User: The target is a cupin domain protein from unclassified Phycisphaerae.

Target sequence: MPAVLFDPSAAAIANLAELISTVPGGIVSKVLFKSGGVQQTLFALDAGQSIREHRVPYAAIVQVIDGSLNFRVGQRVYEMKTHDWLLMPADAPHALDAPGPARFLLTLMGAG

Starting nanobody binder (both chains numbered sequentially): DVQLVESGGGSVQAGGSLRLSCAASGKTLSDYVAGWFRQAPGKEREGVAAGAWKGGTKYYADSVKGRFTVSLDNAENTVYLQMNSLKPEDTALYYCAAGKGLPWAWILPEEIDYWGQGTQVTVSS

Here is the predicted structure of the unmutated complex.
């Protein structure tokens, strides 16, 4: 399987909720697109999973596909639901947890 | 300084299994997000599986979920990749990698702090 599912030289359509599913006790990722300084990655978190606080040197957008996420950026916590959109500045410390199963799309800008 | 040494690669028929090992020196792997990337010819290096070992969280690429398992042996300071139900598309050079606290699924290869030299896995149909 290639690292990038879609090539920008051709039109494509997909239902994001059909492209990824959870694994018991873990987090699954799938890179959809990496071109032009943009990388898009799907994530699926089993219930109770979390991603500990970290930083990335790129601005990022989180779009919830389904489920709910508690997303911390700096000192603020955002309770994100399906279709919510969150912009995070580069280098902002952030963390998240999924009380129930959740899936989201991460877009990194300036990644190459 | 840290050194990561992979072993366990080889050739196997589709449906078979292999176990990769990555022994580390100089740093305690449980303090890192540590795991595996792979690179097939003509493709970009991609994350395969990793763990945030302090918290016990494990990350898997969708392409390997349910087939591959990542684990850490603290006493041996070694991270393992158990690869089951291997497919020809799993053929690649597999690299051990370790980085500061970031999920490998979000880490571009240029964000990784330490790399091994790689071990080849070849799966024939």

Model: The structures and binding effects here, however believable, are computed rather than measured.

User: Say the first trial puts Y32W/P103F/L108F into the binder. In CDR1, Tyr32 has no steady contact; in CDR3, Pro103 touches target Ile51 and His54, and Leu108 touches target Tyr58. Gain, loss or no real change in predicted binding?

Model: No real change is predicted, so the starting design remains the reference, the best so far. Trp32 makes no lasting contact, Phe103 meets target Phe43 and Ile51, and Phe108 meets target Gln39, Tyr58 and Leu108. The larger rings seem to fit without net benefit.

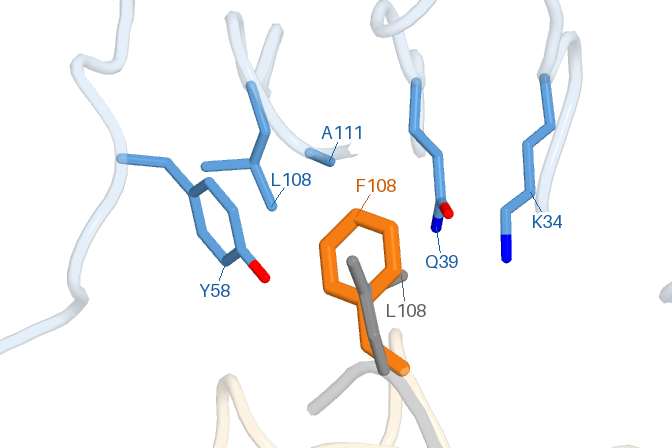
L108F near target Gln39, Tyr58 and Leu108, with the old side chain gray, the new one orange and target residues blue. These views use one predicted model apiece and draw its polar contacts as dashes; some don't hold up in repeat predictions, and the text doesn't count them.

User: Binder Trp104, in CDR3, has no steady contact. After W104F, is predicted binding more or less avid?

Model: More avid, the prediction says, and this becomes the reference. Phe104 nestles against target Phe43, His54, Val56, His94 and Leu106. The smaller ring probably fits this aromatic and hydrophobic patch better than tryptophan's bulky indole.

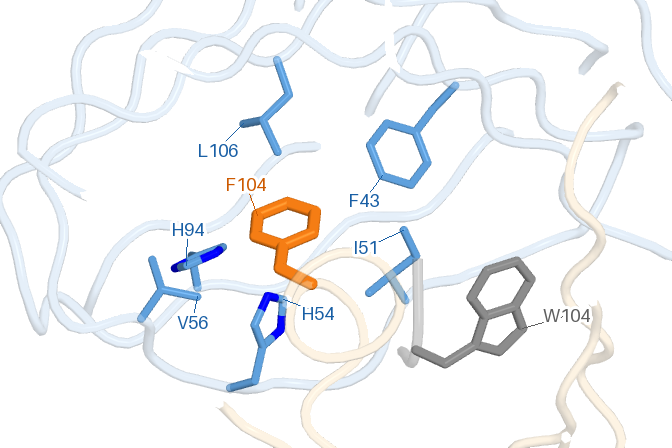
W104F among target Phe43, His54, Val56, His94 and Leu106, with the old binder laid onto the new pose.

User: Thr57, in CDR2, rests on target Ile27, and binder Leu102 on target His54. Is T57S/L102S predicted to bind less well than the reference?

Model: No, it is predicted to bind better, and both mutations are kept. Ser57 still touches Ile27 and adds hydrogen bonds to target Gln49 and the Ser50 backbone, while Ser102 stays against His54. Other contacts shift, and binder Glu44 loses its salt bridge to target Lys34. The new hydrogen bonds may explain the gain, though neither mutation is tested alone.

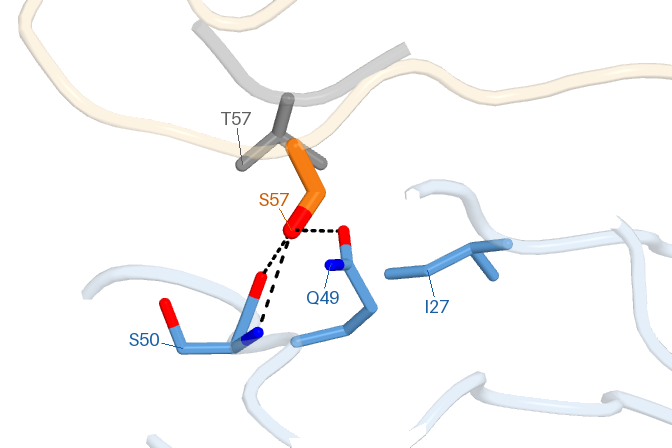
T57S beside target Ile27, Gln49 and Ser50.

User: What consequence does K54R/K100R/P103I have? Binder Lys54, in CDR2, has no steady contact, Lys100 grazes target Arg52, and Pro103 lies against target Ile51 and His54.

Model: Predicted binding becomes weaker, so the reference stands. Arg54 finds no steady partner, Arg100 makes a backbone hydrogen bond to Arg52, and Ile103 trades His54 for target Ile27. Binder Phe104 loses target Leu106, and binder Ile107 loses target Val31, so CDR3 may sit less snugly.

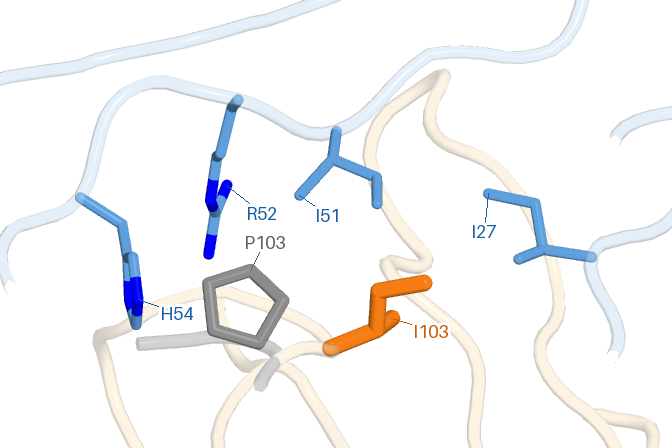
P103I with target Ile27, Ile51, Arg52 and His54.

User: Say we make only K100R/P103I, again replacing the lysine near target Arg52 and the proline on Ile51 and His54. Gain, loss or no real change?

Model: A predicted loss, so the decline does not require K54R. Ile103 again touches target Ile27 and Ile51, Arg100 has no steady contact, and the same packing on target Leu106 and Val31 disappears. Either mutation, or their combination, could be responsible.

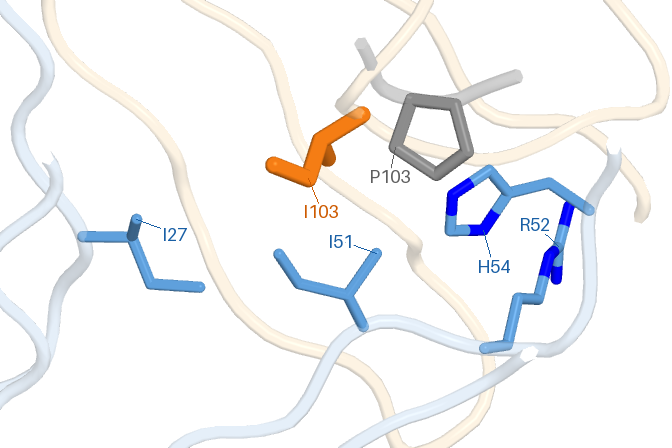
P103I near target Ile27, Ile51 and His54.

User: Binder Asp31 has no steady contact, Ser102 touches target His54, and Leu108 touches target Tyr58 and Leu108. After D31T/S102T/L108I, is modelled binding more or less avid?

Model: Less avid, in the model. Thr31 makes a backbone hydrogen bond to target Arg52, Thr102 touches Ile51 and Arg52 and hydrogen-bonds to His54, and Ile108 keeps leucine's partners. However, binder Glu110 loses its hydrogen bond to Tyr58, and Pro103 leaves His54. Branching close to the backbone may strain CDR3, outweighing the added contacts.

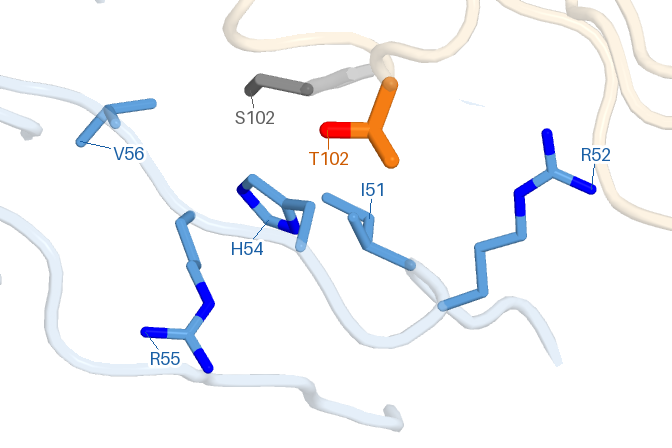
S102T beside target Ile51, Arg52 and His54.

User: Would S102I/F104S/E110V be expected to bind less well than the reference? Binder Ser102 touches target His54, Phe104 sits among target Phe43, Ile51, His54 and Leu106, and Glu110 hydrogen-bonds to target Tyr58.

Model: Yes, far less well by prediction. No reliable binding arrangement emerges, so new contacts cannot be described. Losing the Phe104 ring is a likely cause, since serine cannot fill its space, but the other mutations may contribute.

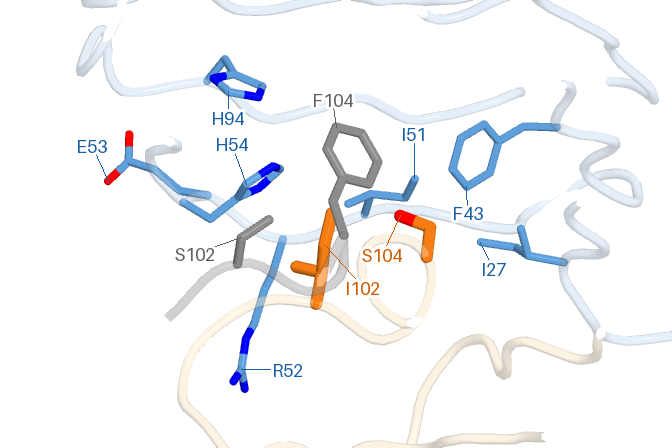
F104S and S102I near target Phe43, Ile51 and His54, with the variant laid onto the earlier design's pose.

User: What does P103I/A105S/E111L do to predicted binding? In CDR3, Pro103 touches target Ile51 and His54, Ala105 has no steady contact, and Glu111 only brushes target Pro57 and Tyr58.

Model: Predicted binding becomes stronger, making this the reference. Ile103 touches target Ile27 and Ile51, Ser105 has no lasting partner, and Leu111 settles on target Val56 and Pro57. Binder Tyr59 and the Lys100 backbone gain hydrogen bonds to target Ser29 and Arg52, respectively. Leucine plausibly suits its nonpolar neighbors better than glutamate. P103I also appeared in variants predicted to be weaker, so its own contribution is unclear.

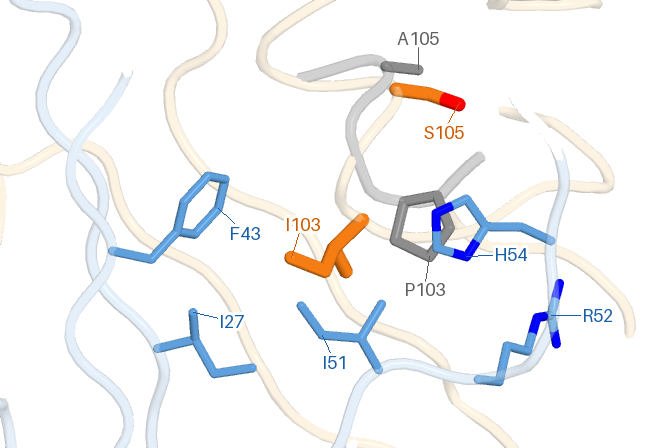
P103I and A105S near target Ile27, Phe43, Ile51 and His54.

User: Binder Ile107 rests on target Thr41 and Phe43, with a backbone hydrogen bond to Gln39. Say we introduce I107E: gain, loss or no real change?

Model: A large predicted loss. Glu107 keeps those contacts and even hydrogen-bonds to target Ser29, though the binder's Lys100 bond to target Arg52 disappears. Burying a charge beside Phe43 probably costs far more in lost hydration than the new bond repays.

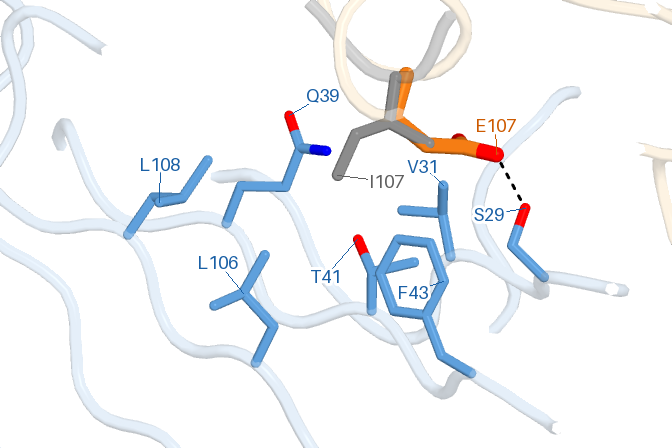
I107E among target Ser29, Gln39, Thr41 and Phe43.

User: Binder Leu111 covers target Val56 and Pro57. After L111R, is computed binding more or less avid?

Model: Less avid, the model suggests. Arg111 holds no steady contact, and binder Ile107 loses its hold on target Gln39 and Thr41. Like the earlier glutamate, charged arginine seems poorly suited to this nonpolar spot.

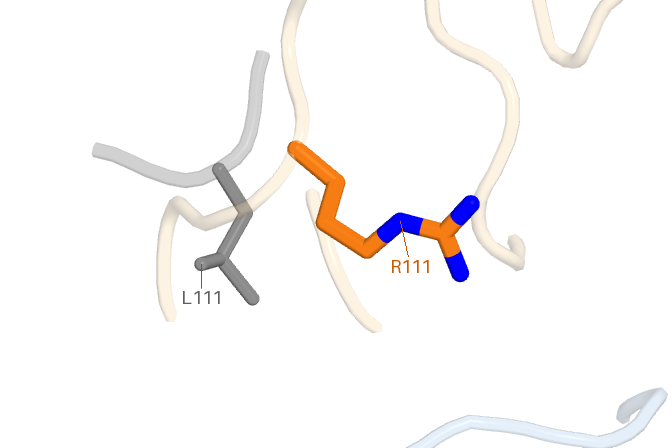
L111R, with the old binder laid onto the new pose and no target residue close enough to draw.

User: Binder Lys100 makes a backbone hydrogen bond to target Arg52. Is K100Q predicted to bind less well than the reference?

Model: No, about as well by prediction, so lysine stays. Gln100 makes the same bond, which needs no particular side chain. The positive charge appears dispensable.

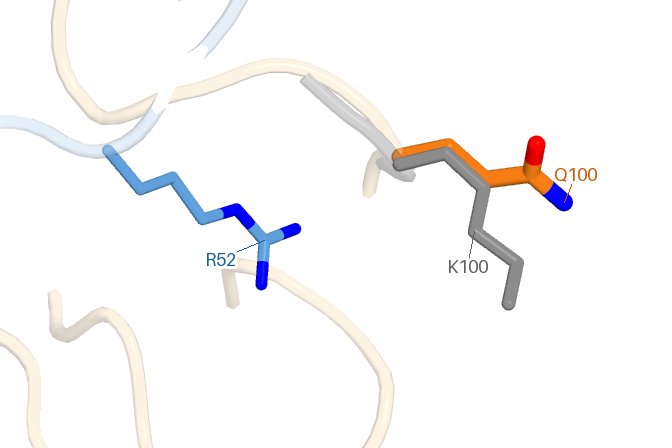
K100Q beside target Arg52.

User: What consequence does S57V/G101Y/I107L have? Binder Ser57 touches target Ile27 and hydrogen-bonds to Gln49 and Ser50. The Gly101 backbone bonds to target Arg52, and Ile107 contacts target Gln39, Thr41 and Phe43.

Model: Predicted binding becomes much weaker. Val57, lacking a hydroxyl, keeps only Ile27. Tyr101 leans on target Arg55, and the backbone bonds from positions 100 and 101 to Arg52 vanish. Leu107 retains Thr41 and Phe43 but loses the Gln39 bond. The missing hydrogen bonds probably matter, though blame cannot be divided among the mutations.

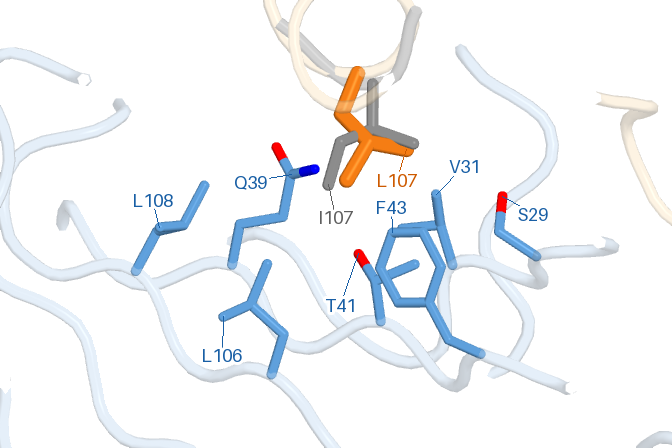
I107L near target Gln39, Thr41 and Phe43.

User: Say we make Y59F/L108D. Tyr59, in CDR2, touches and hydrogen-bonds to target Ser29, while binder Leu108 lies against target Val56, Tyr58 and Leu108. Gain, loss or no real change?

Model: A loss is predicted. Phe59 touches Ser29 without the hydrogen bond. Asp108 hydrogen-bonds to Tyr58, which binder Glu110 stops doing, and gives up target Val56 and Leu108. Both the missing hydroxyl and the charge on a hydrophobic surface could hurt.

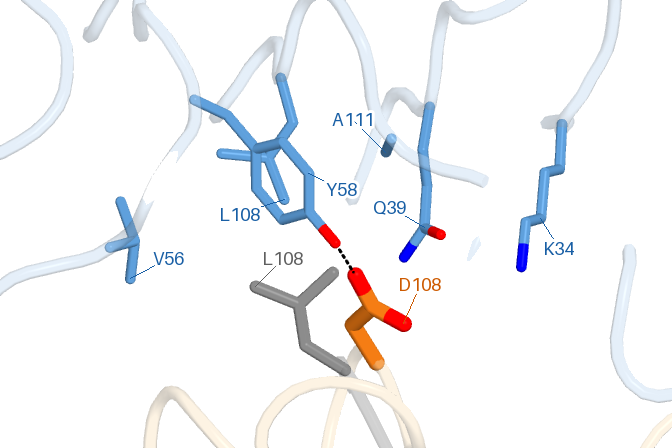
L108D near target Val56, Tyr58 and Leu108.

User: Binder Tyr32 now just skims target Arg52. After Y32W alone, is predicted binding more or less avid?

Model: Apparently neither; predicted binding is unchanged, and tyrosine stays. Trp32 also only skims Arg52, though binder Asp31 gains a backbone hydrogen bond to it. Position 32 is probably too peripheral for a larger ring to help.

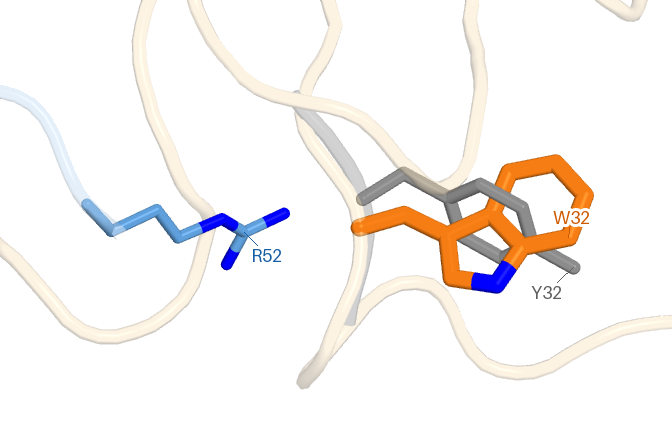
Y32W near target Arg52.

User: Binder Tyr32 and Gly99 both make only glancing contact with target Arg52. Would Y32I/G99S be expected to bind less well than the reference?

Model: No, it is expected to bind about as well, and the reference holds. Ile32 and Ser99 remain at the fringe, and the Asp31 backbone bond to Arg52 appears again. Position 32 seems not to need an aromatic ring.

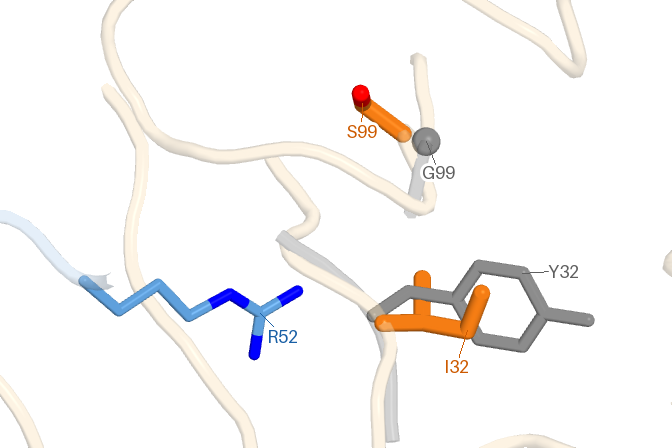
Y32I and G99S near target Arg52.

User: What does S57F/K58F/L111M do to predicted binding? Binder Ser57 touches target Ile27 and hydrogen-bonds to Gln49 and Ser50, Lys58 pairs backbone to backbone with Ile27, and Leu111 covers target Val56 and Pro57.

Model: Predicted binding becomes much weaker. Phe58 and Met111 preserve their predecessors' contacts, but Phe57 only grazes Gln49 and Ser50, and binder Ile103 loses Ile27. Replacing the small hydroxyl side chain at 57 is the likeliest cause, although it is not isolated.

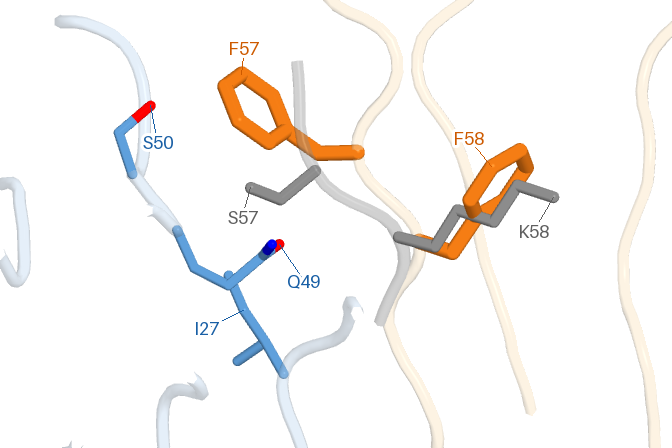
S57F and K58F beside target Ile27, Gln49 and Ser50.

User: Which design is best overall, and what does this target want?

Model: The best carries T57S/L102S/P103I/W104F/A105S/E111L and is predicted to bind far better than the start.

Final sequence: DVQLVESGGGSVQAGGSLRLSCAASGKTLSDYVAGWFRQAPGKEREGVAAGAWKGGSKYYADSVKGRFTVSLDNAENTVYLQMNSLKPEDTALYYCAAGKGSIFSWILPELIDYWGQGTQVTVSS

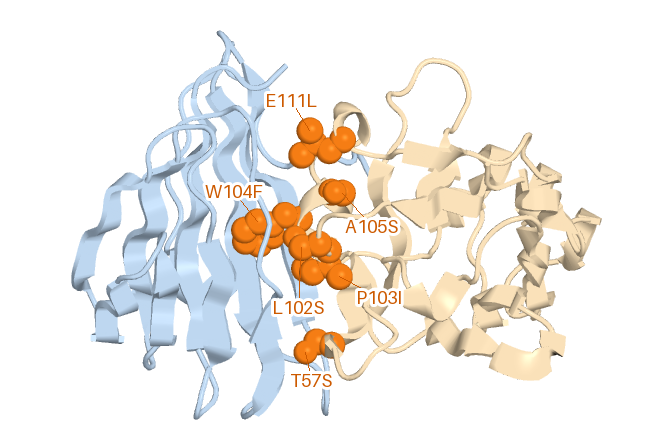
The whole final complex, with the target pale blue, the binder pale orange and side chains that differ from the start as orange spheres.

The predictions favor a hydrophobic CDR3 face: Phe104 against target Phe43, Ile51 and His54, Ile107 on Thr41 and Phe43, Leu108 on Val56, Tyr58 and the target's own Leu108, and Leu111 on Val56 and Pro57. Single mutations support the choices at 104, 107 and 111 most directly.

They also favor polar contacts alongside it, on evidence from combined mutations: Ser57 bonding to target Gln49 and Ser50, Tyr59 to Ser29, Ser102 to His54 and Glu110 to Tyr58. Binder Lys58, Tyr60 and Asp62 pair through their backbones with the target strand at Ile27 and Ser29, and Asp62 forms a salt bridge with Lys30. These last contacts persist from the start, though their importance is untested.

Position 32 appears tolerant, and position 100 accepts glutamine. The predictions argue against charge at 107, 111 and probably 108, tryptophan or probably a small polar residue at 104, and probably nonpolar replacements at 57.